User: What surface does this minibinder cover on its target, a CoA-binding domain-containing protein from Rhodospirillales?

Target sequence: MVEFRHDPSVVPEDPNDKIAYPEEYLREILHDVFKVAVLGFHPDYESAAYVQRLKECDYHIIPVNPNLAGEMHVNEVVPASLFDIPSKFDMLQVFGGPEDAMFAAQGIAEHREKLGVKVLWLEPGTWNPEAARLAESAGVRVVMGLDAAEVAERLG

Starting binder, 84 residues: SEELKKRAKRFFKQIVNRLEKYKEKLAEKIENGEELTPADLRRLRSKEYDLGSFLKIHYLLERYGKLAEKKFEKILDYQEKHGR

In silico complex, binder last:
Amino acid sequence: MVEFRHDPSVVPEDPNDKIAYPEEYLREILHDVFKVAVLGFHPDYESAAYVQRLKECDYHIIPVNPNLAGEMHVNEVVPASLFDIPSKFDMLQVFGGPEDAMFAAQGIAEHREKLGVKVLWLEPGTWNPEAARLAESAGVRVVMGLDAAEVAERLG
Amino acid sequence: SEELKKRAKRFFKQIVNRLEKYKEKLAEKIENGEELTPADLRRLRSKEYDLGSFLKIHYLLERYGKLAEKKFEKILDYQEKHGR
């Protein structure tokens, strides 16, 4: 016998377990995005499979990695940094840890209008509420803790 | 090289075929009175982007020869491995 009782005085300690994004919010984001810059891409990492799945949903992927700069991956020449991307882009997708989320959010807070970015998507493992708040304060919509490829395959 | 030219022609035909098939799909939606969605438009844009990117790289190969050849070959290698 297992009962779950919702006590309104109890504040959730794990935001990821209690954040339920409305499907309309996720759908609007994914319908408003085409160019996706990706931090934390490497062809030998798990992230490569997720990025390929997102490309198969007809998003244009720009993998960013200073160690791969000038190479061809996901049918794109890899820029060394977000600032070496030759065009504006719509979404910044981040793989890695919480520190990578903060790095991305700081770049957005300082350079959003130059980059053109409208969405910060923090993949599982990059959970960082402070980074999310920073990006939101710069006028960027945030999704945190969800697999973008899975959501795009479901709602895109 | 002659082999590279054959690979490029095959890739170009595949890009054009995917775009044309998708345009036919959209034409059928319009004929049936179905509303086009943002996803429909994104998917069209993706296929048009593939064509534009191919033509841009091919143009660079014609003008800059061997300097662009390695990048073009990598694009063809990727397409053959992944289908796009």

Model: It covers a mixed patch of loop, strand and helix. The binder's second helix lies across target H31, F34, D58, Y59 and H60, while its third helix meets target Q52, M72, V74 and N75. All structures and binding effects here come from computation rather than experiment. Each variant changes binder residues in the working design, meaning the best so far, and is compared with it.

User: What does R42W+D50Y+I75Q+H82Y do?

Model: R42 rests against target F34, D58 and Y59 and hydrogen-bonds to the C57 backbone. I75 contacts target M72, while D50 and H82 graze target K55 and Q52, respectively. The predicted effect is strongly negative, with no reliable placement of the binder. Losing the arginine's contacts is a plausible cause, but the changes cannot be separated.

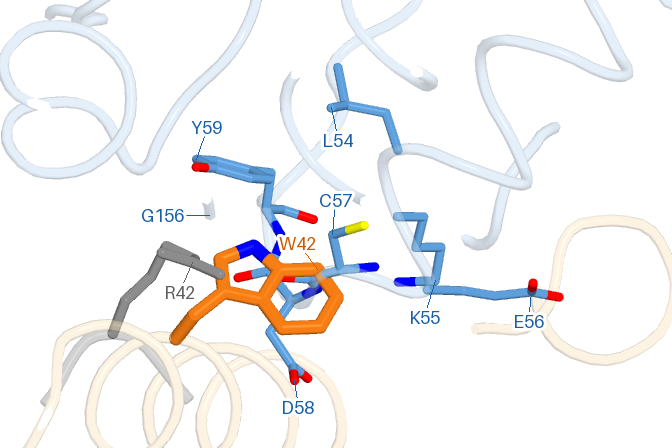
R42W, overlaid on the earlier design's pose near target C57, D58 and Y59, with the old side chain gray, the new one orange and target residues blue. Only one of the repeated predictions is pictured each time, with dashes for its possible hydrogen bonds; the discussion ignores those that don't recur across predictions.

User: And S53M?

Model: S53 has no consistent target contact. The variant is predicted to bind better and becomes the working design. M53 only brushes target N75 and E76, but its neighbors adjust: D50 gains a salt bridge to target K55 and a hydrogen bond to N75, and Y49 bonds to target E76. Meanwhile, S46 and K47 lose polar links to target D58, and Y49 leaves target F34. The benefit may come from this resettling more than from methionine's own packing.

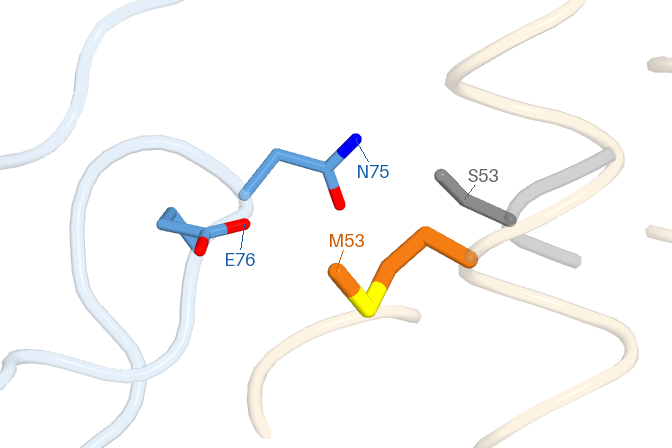
S53M beside target N75 and E76.

User: What about P38D?

Model: P38, early in the second helix, sits against target H31. The change is predicted to be very harmful, leaving no dependable bound arrangement. Aspartate probably cannot replace proline's compact nonpolar ring or its restraint on the backbone.

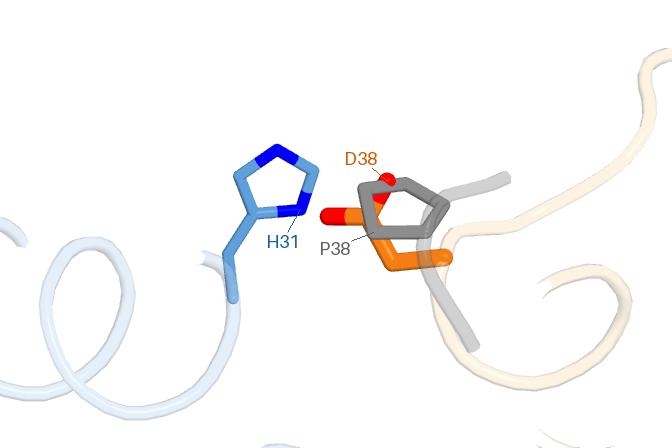
P38D beside target H31.

User: How does A39E+Y78W fare?

Model: A39 skims target G156. Y78 hydrogen-bonds to target Q52 and lies against Q52, V74 and N75. The modelled interface deteriorates sharply. E39 bonds to target H31, and W78 keeps the bond to target Q52 and reaches F41, though it leaves N75. Binder K71, H82 and R84 lose contacts as the second helix gains some. These mixed shifts do not readily explain so large a drop.

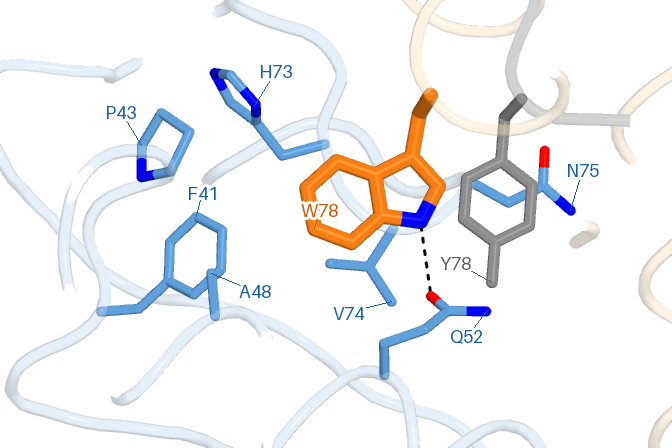
Y78W among target F41, Q52, V74 and N75.

User: What happens with R42L+R84S?

Model: R42 spans target F34 and C57 to Y59. R84, the binder's last residue, forms a salt bridge with target D58 and bonds to the E56 backbone. The variant is predicted to bind far worse, and its position is uncertain. Removing two positive charges around an acidic residue may be responsible.

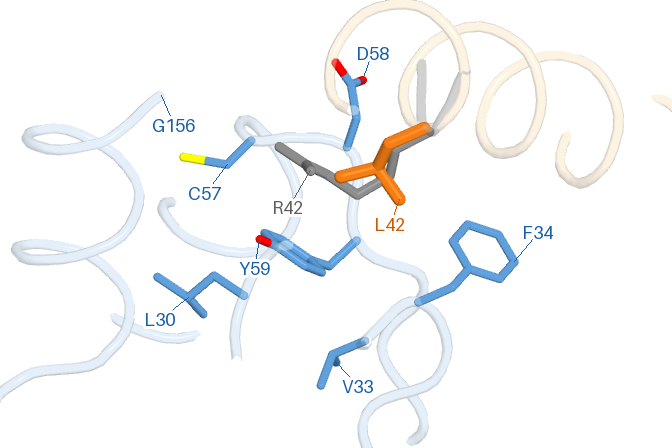
R42L near target F34, C57, D58 and Y59.

User: And R45M+D50I?

Model: R45 leans on target F34, and D50 pairs with target K55 and N75. The predicted effect is negative. M45 retains the F34 contact, whereas I50 merely grazes target N75. Isoleucine can form neither of aspartate's polar links, which makes it the likelier cause, although it is not isolated.

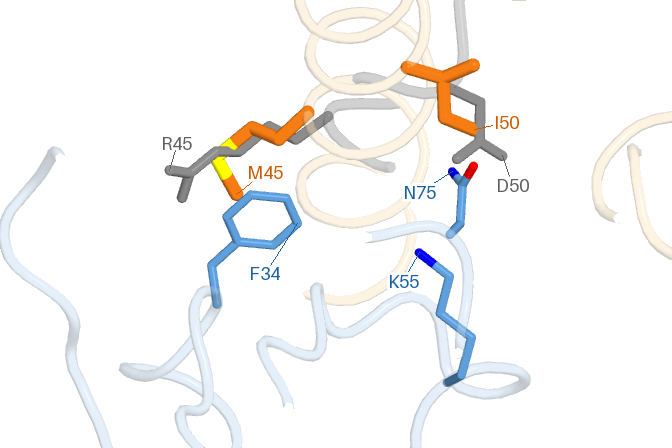
R45M+D50I with target F34, K55 and N75.

User: What about R43Y+R45I+K71R+Y78N?

Model: R43 makes a salt bridge with target D58, R45 touches target F34, K71 lies on target M72 and V77, and Y78 covers target Q52, V74 and N75. The combination is predicted to be very harmful, and no trustworthy complex emerges. The lost charge at 43 and lost ring at 78 could both contribute.

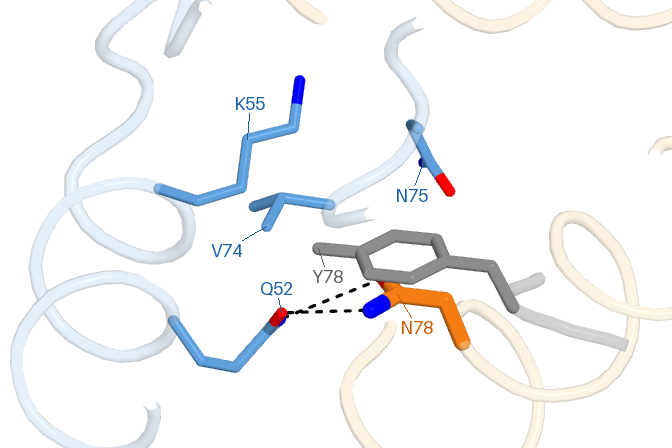
Y78N near target Q52, V74 and N75.

User: How about R42Y+M53H+K74I+Y78S?

Model: R42 sits by target F34 and D58, and Y78 by target Q52 and V74. M53 brushes target N75 and E76, and K74 contacts target M72. Predicted binding is much worse, with no settled placement. Disturbing well-connected residues on both helices may leave too little to orient the binder.

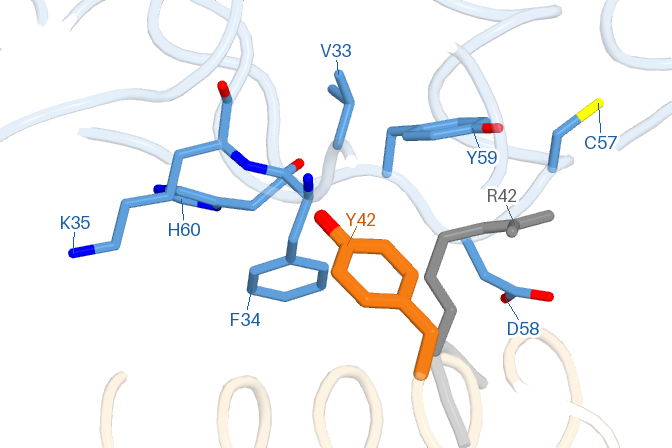
R42Y, overlaid on the earlier design's pose near target F34, D58 and Y59.

User: What does R43F+K71G do?

Model: R43 pairs with target D58, and K71 reaches across target M72 and V77. The modelled interface deteriorates. F43 still touches the aspartate but cannot complement its charge, and G71 hardly reaches target M72. Either loss could matter, as could glycine's tendency to loosen helices.

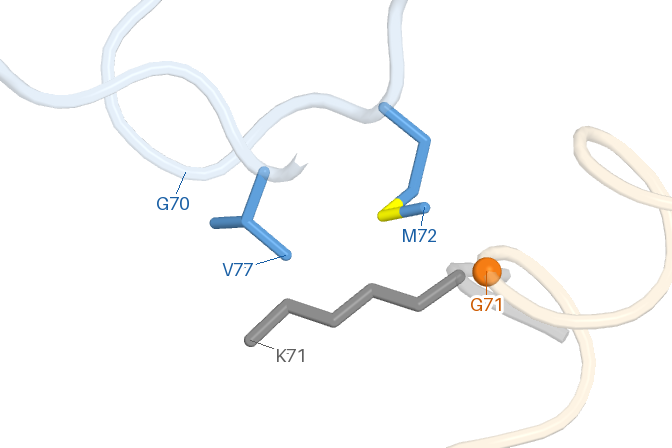
K71G near target G70, M72 and V77.

User: And R45E+Y78L?

Model: R45 rests on target F34, while Y78 bonds to target Q52 and covers V74 and N75. The predicted effect is strongly negative, and the binder cannot be placed reliably. Leucine lacks tyrosine's hydroxyl and reach, and glutamate adds negative charge to the helix facing target D58, so both are suspects.

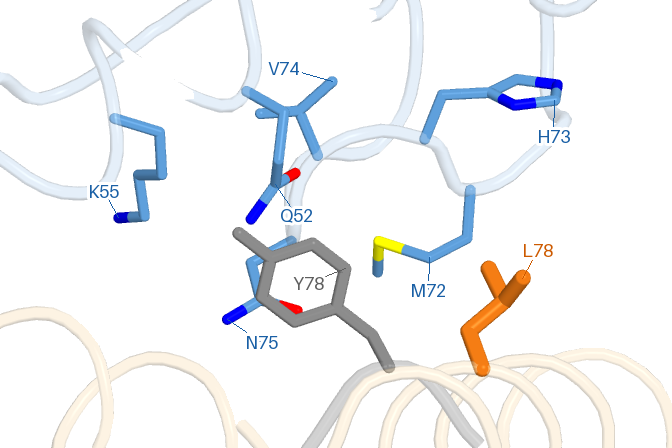
Y78L near target Q52, V74 and N75.

User: What happens with S46K?

Model: S46 tucks against target D58. This single change is predicted to be very harmful, giving no credible bound position. Lysine might seem a natural partner for aspartate, but a long side chain may fit poorly here or bring its charge too near target K55.

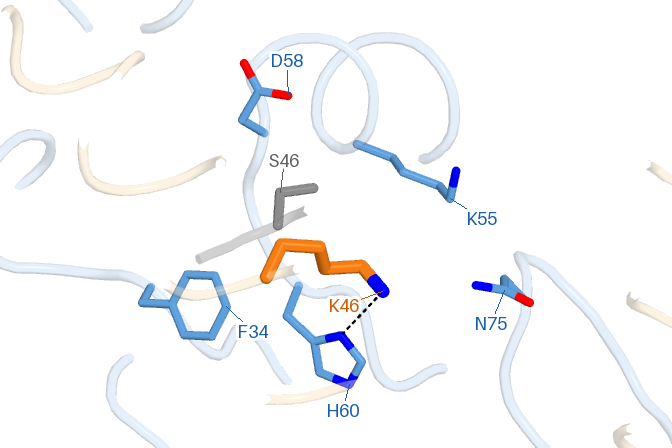
S46K among target F34, K55, D58 and H60.

User: How does K71N+I75W fare?

Model: Both old residues touch target M72, and K71 also meets target V77. The modelled interface improves greatly, making this the working design. N71 hydrogen-bonds to the backbone of target G70 and M72, while W75 lies against target M72 and N75 and bonds to the latter. Binder K74 gains a bond to the target M72 backbone, Q79 bonds to target N75, and M53 settles onto target E76, though D50 loses its salt bridge. A short amide plausibly suits this strand's accessible backbone, but neither change can be credited alone.

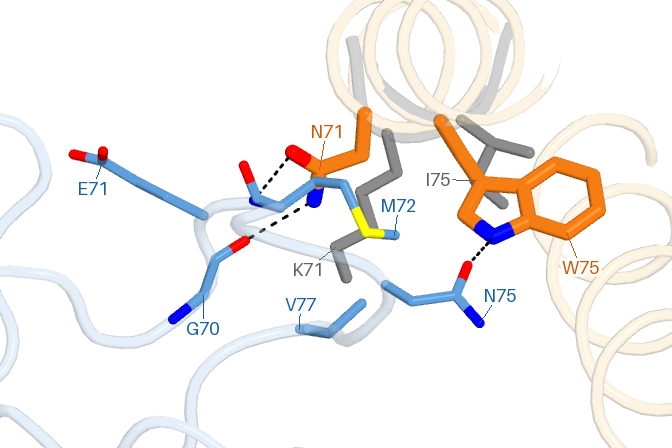
K71N+I75W with target G70, M72, N75 and V77.

User: What about R42K+D50S+M53Y+R84W?

Model: R42 and R84 engage target D58 and nearby backbone, D50 bonds to target N75, and M53 rests on target E76. The variant is predicted to bind far worse, without a dependable placement. Lysine keeps the charge at 42 but lacks arginine's flat bonding group. That may matter, though the accompanying changes obscure it.

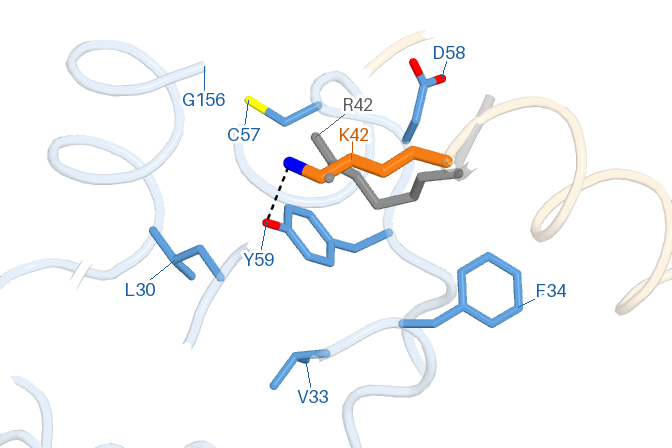
R42K near target F34, C57, D58 and Y59.

User: And Y49F+D50E+Q79F+R84K?

Model: Y49 lies against target F34 and H60, D50 and Q79 bond to target N75, and R84 holds target E56 and D58. The predicted effect is strongly negative. F49 preserves the packing, but E50 only skims target K55, and F79 and K84 find no lasting partner. Binder N71 and K74 also lose their bonds to the target M72 backbone. The thinning of these polar links probably explains the result.

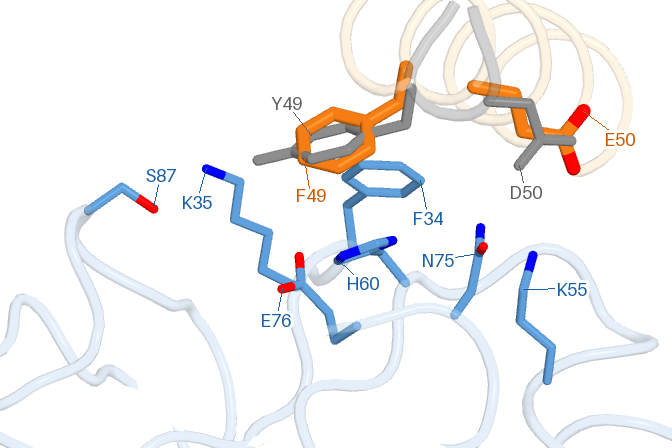
Y49F+D50E with target F34, K55, H60 and N75.

User: What does Y49E+D50N+L61Y+W75I do?

Model: Y49 touches target F34 and H60, D50 bonds to target N75, W75 contacts target M72 and N75, and L61 has no regular target partner. The set is predicted to be helpful and becomes the working design. E49 forms a salt bridge with target K55 and keeps the H60 contact, despite lying near the negative target E76. N50 preserves the bond to target N75, Y61 stays off the interface, and both M53 and the restored I75 touch target M72. The new charge pair may contribute, though nothing isolates it. Tryptophan at 75 appears dispensable in this setting.

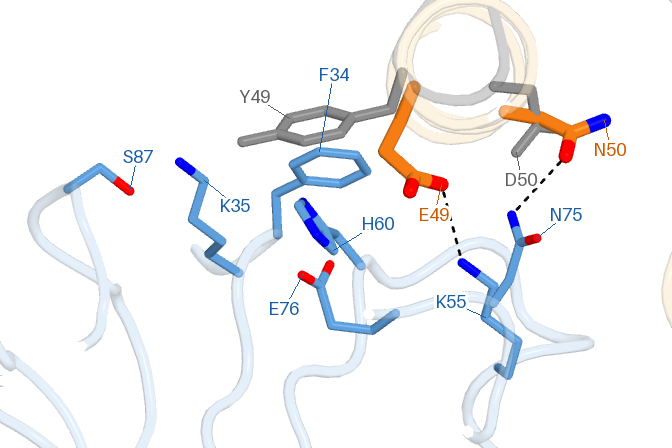
Y49E+D50N with target K55, H60, N75 and E76.

User: How about R43Y?

Model: R43 lies against target D58 and forms a salt bridge with it. The modelled interface deteriorates severely. Y43 keeps the contact but not the salt bridge, and since this is the only change, it suggests that charge pairing matters more here than covering the surface.

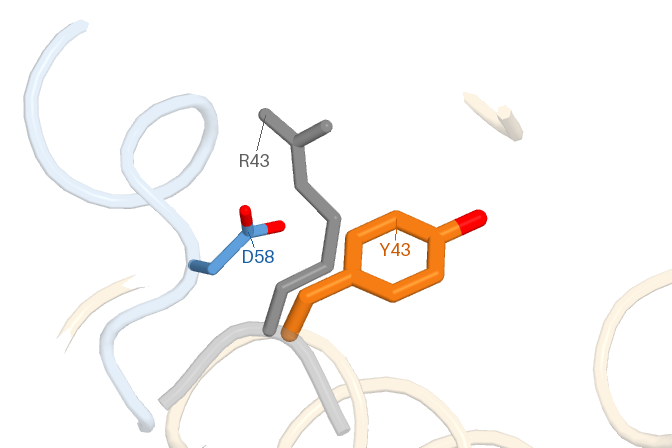
R43Y beside target D58.

User: What happens with S46R+Y78T?

Model: S46 touches target D58, and Y78 engages target Q52, V74 and N75. The pair is predicted to be very harmful. R46 reaches target F34, D58 and H60 but approaches the positive K55. T78 has no stable contact, and binder M53 and I57 come away from target M72. Repulsion would fit the S46K result too, although the missing tyrosine may share the blame.

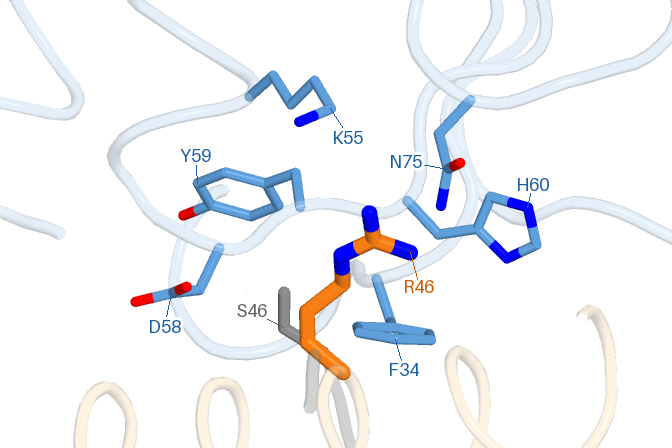
S46R among target F34, K55, D58 and H60.

User: And R84N?

Model: R84 rests on target E56, bonds to its backbone and pairs with target D58. The variant is predicted to bind worse. N84 makes no persistent contact, presumably because asparagine has neither the length nor the charge.

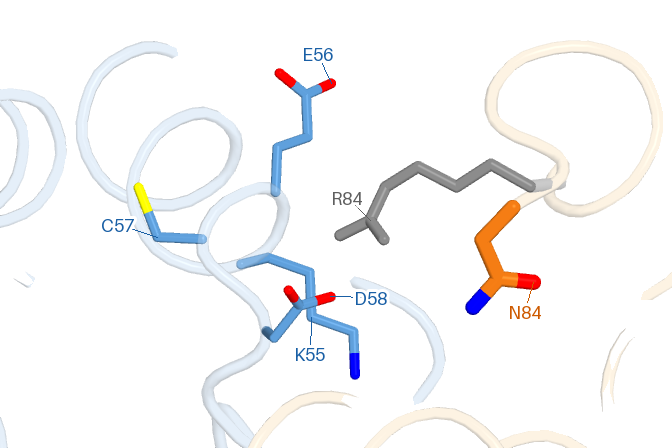
R84N near target E56 and D58.

User: Which design comes out best overall?

Model: The working design carrying Y49E+D50N+S53M+L61Y+K71N, with position 75 back at isoleucine. It is predicted to bind far better than the start, and its interface is modelled with confidence.

Final sequence: SEELKKRAKRFFKQIVNRLEKYKEKLAEKIENGEELTPADLRRLRSKEENLGMFLKIHYLYERYGKLAEKNFEKILDYQEKHGR

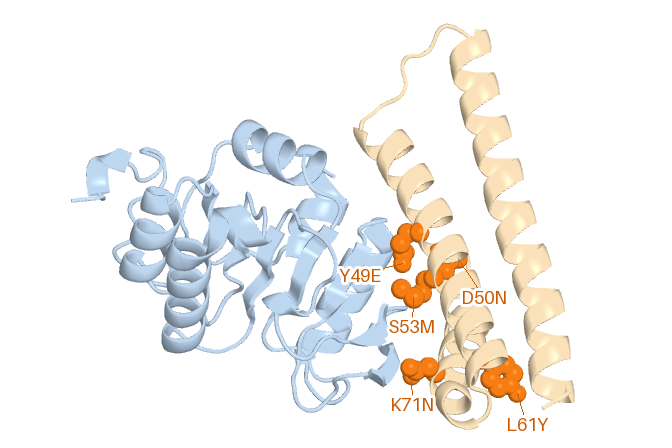
The whole final complex, with the target pale blue, the binder pale orange and side chains that differ from the start as orange spheres.

User: What does this target want from a binder?

Model: The predictions favor arginines around target D58: binder R43 and R84 for salt bridges, and R42 for packing and a backbone bond. Single changes support 43 and 84, while the case for 42 rests on combinations. Along the second helix, they also favor proline at 38, a small serine at 46 and methionine at 53.

Around target M72, the preferred design places binder M53, I57, K74 and I75 against the side chain, with N71 bonding to the backbone. It offers an acid at 49 to target K55, amides at 50 and 79 to target N75, and tyrosine at 78 to target Q52 and V74. These preferences are less certain, being drawn mostly from modelled contacts and grouped changes.

The predictions argue against aspartate at 38, long positive side chains at 46, and trading the polar partners of target D58 and N75 for hydrophobic bulk. They also favor leaving binder R42 and Y78 in place, since every variant replacing either is predicted to bind far worse.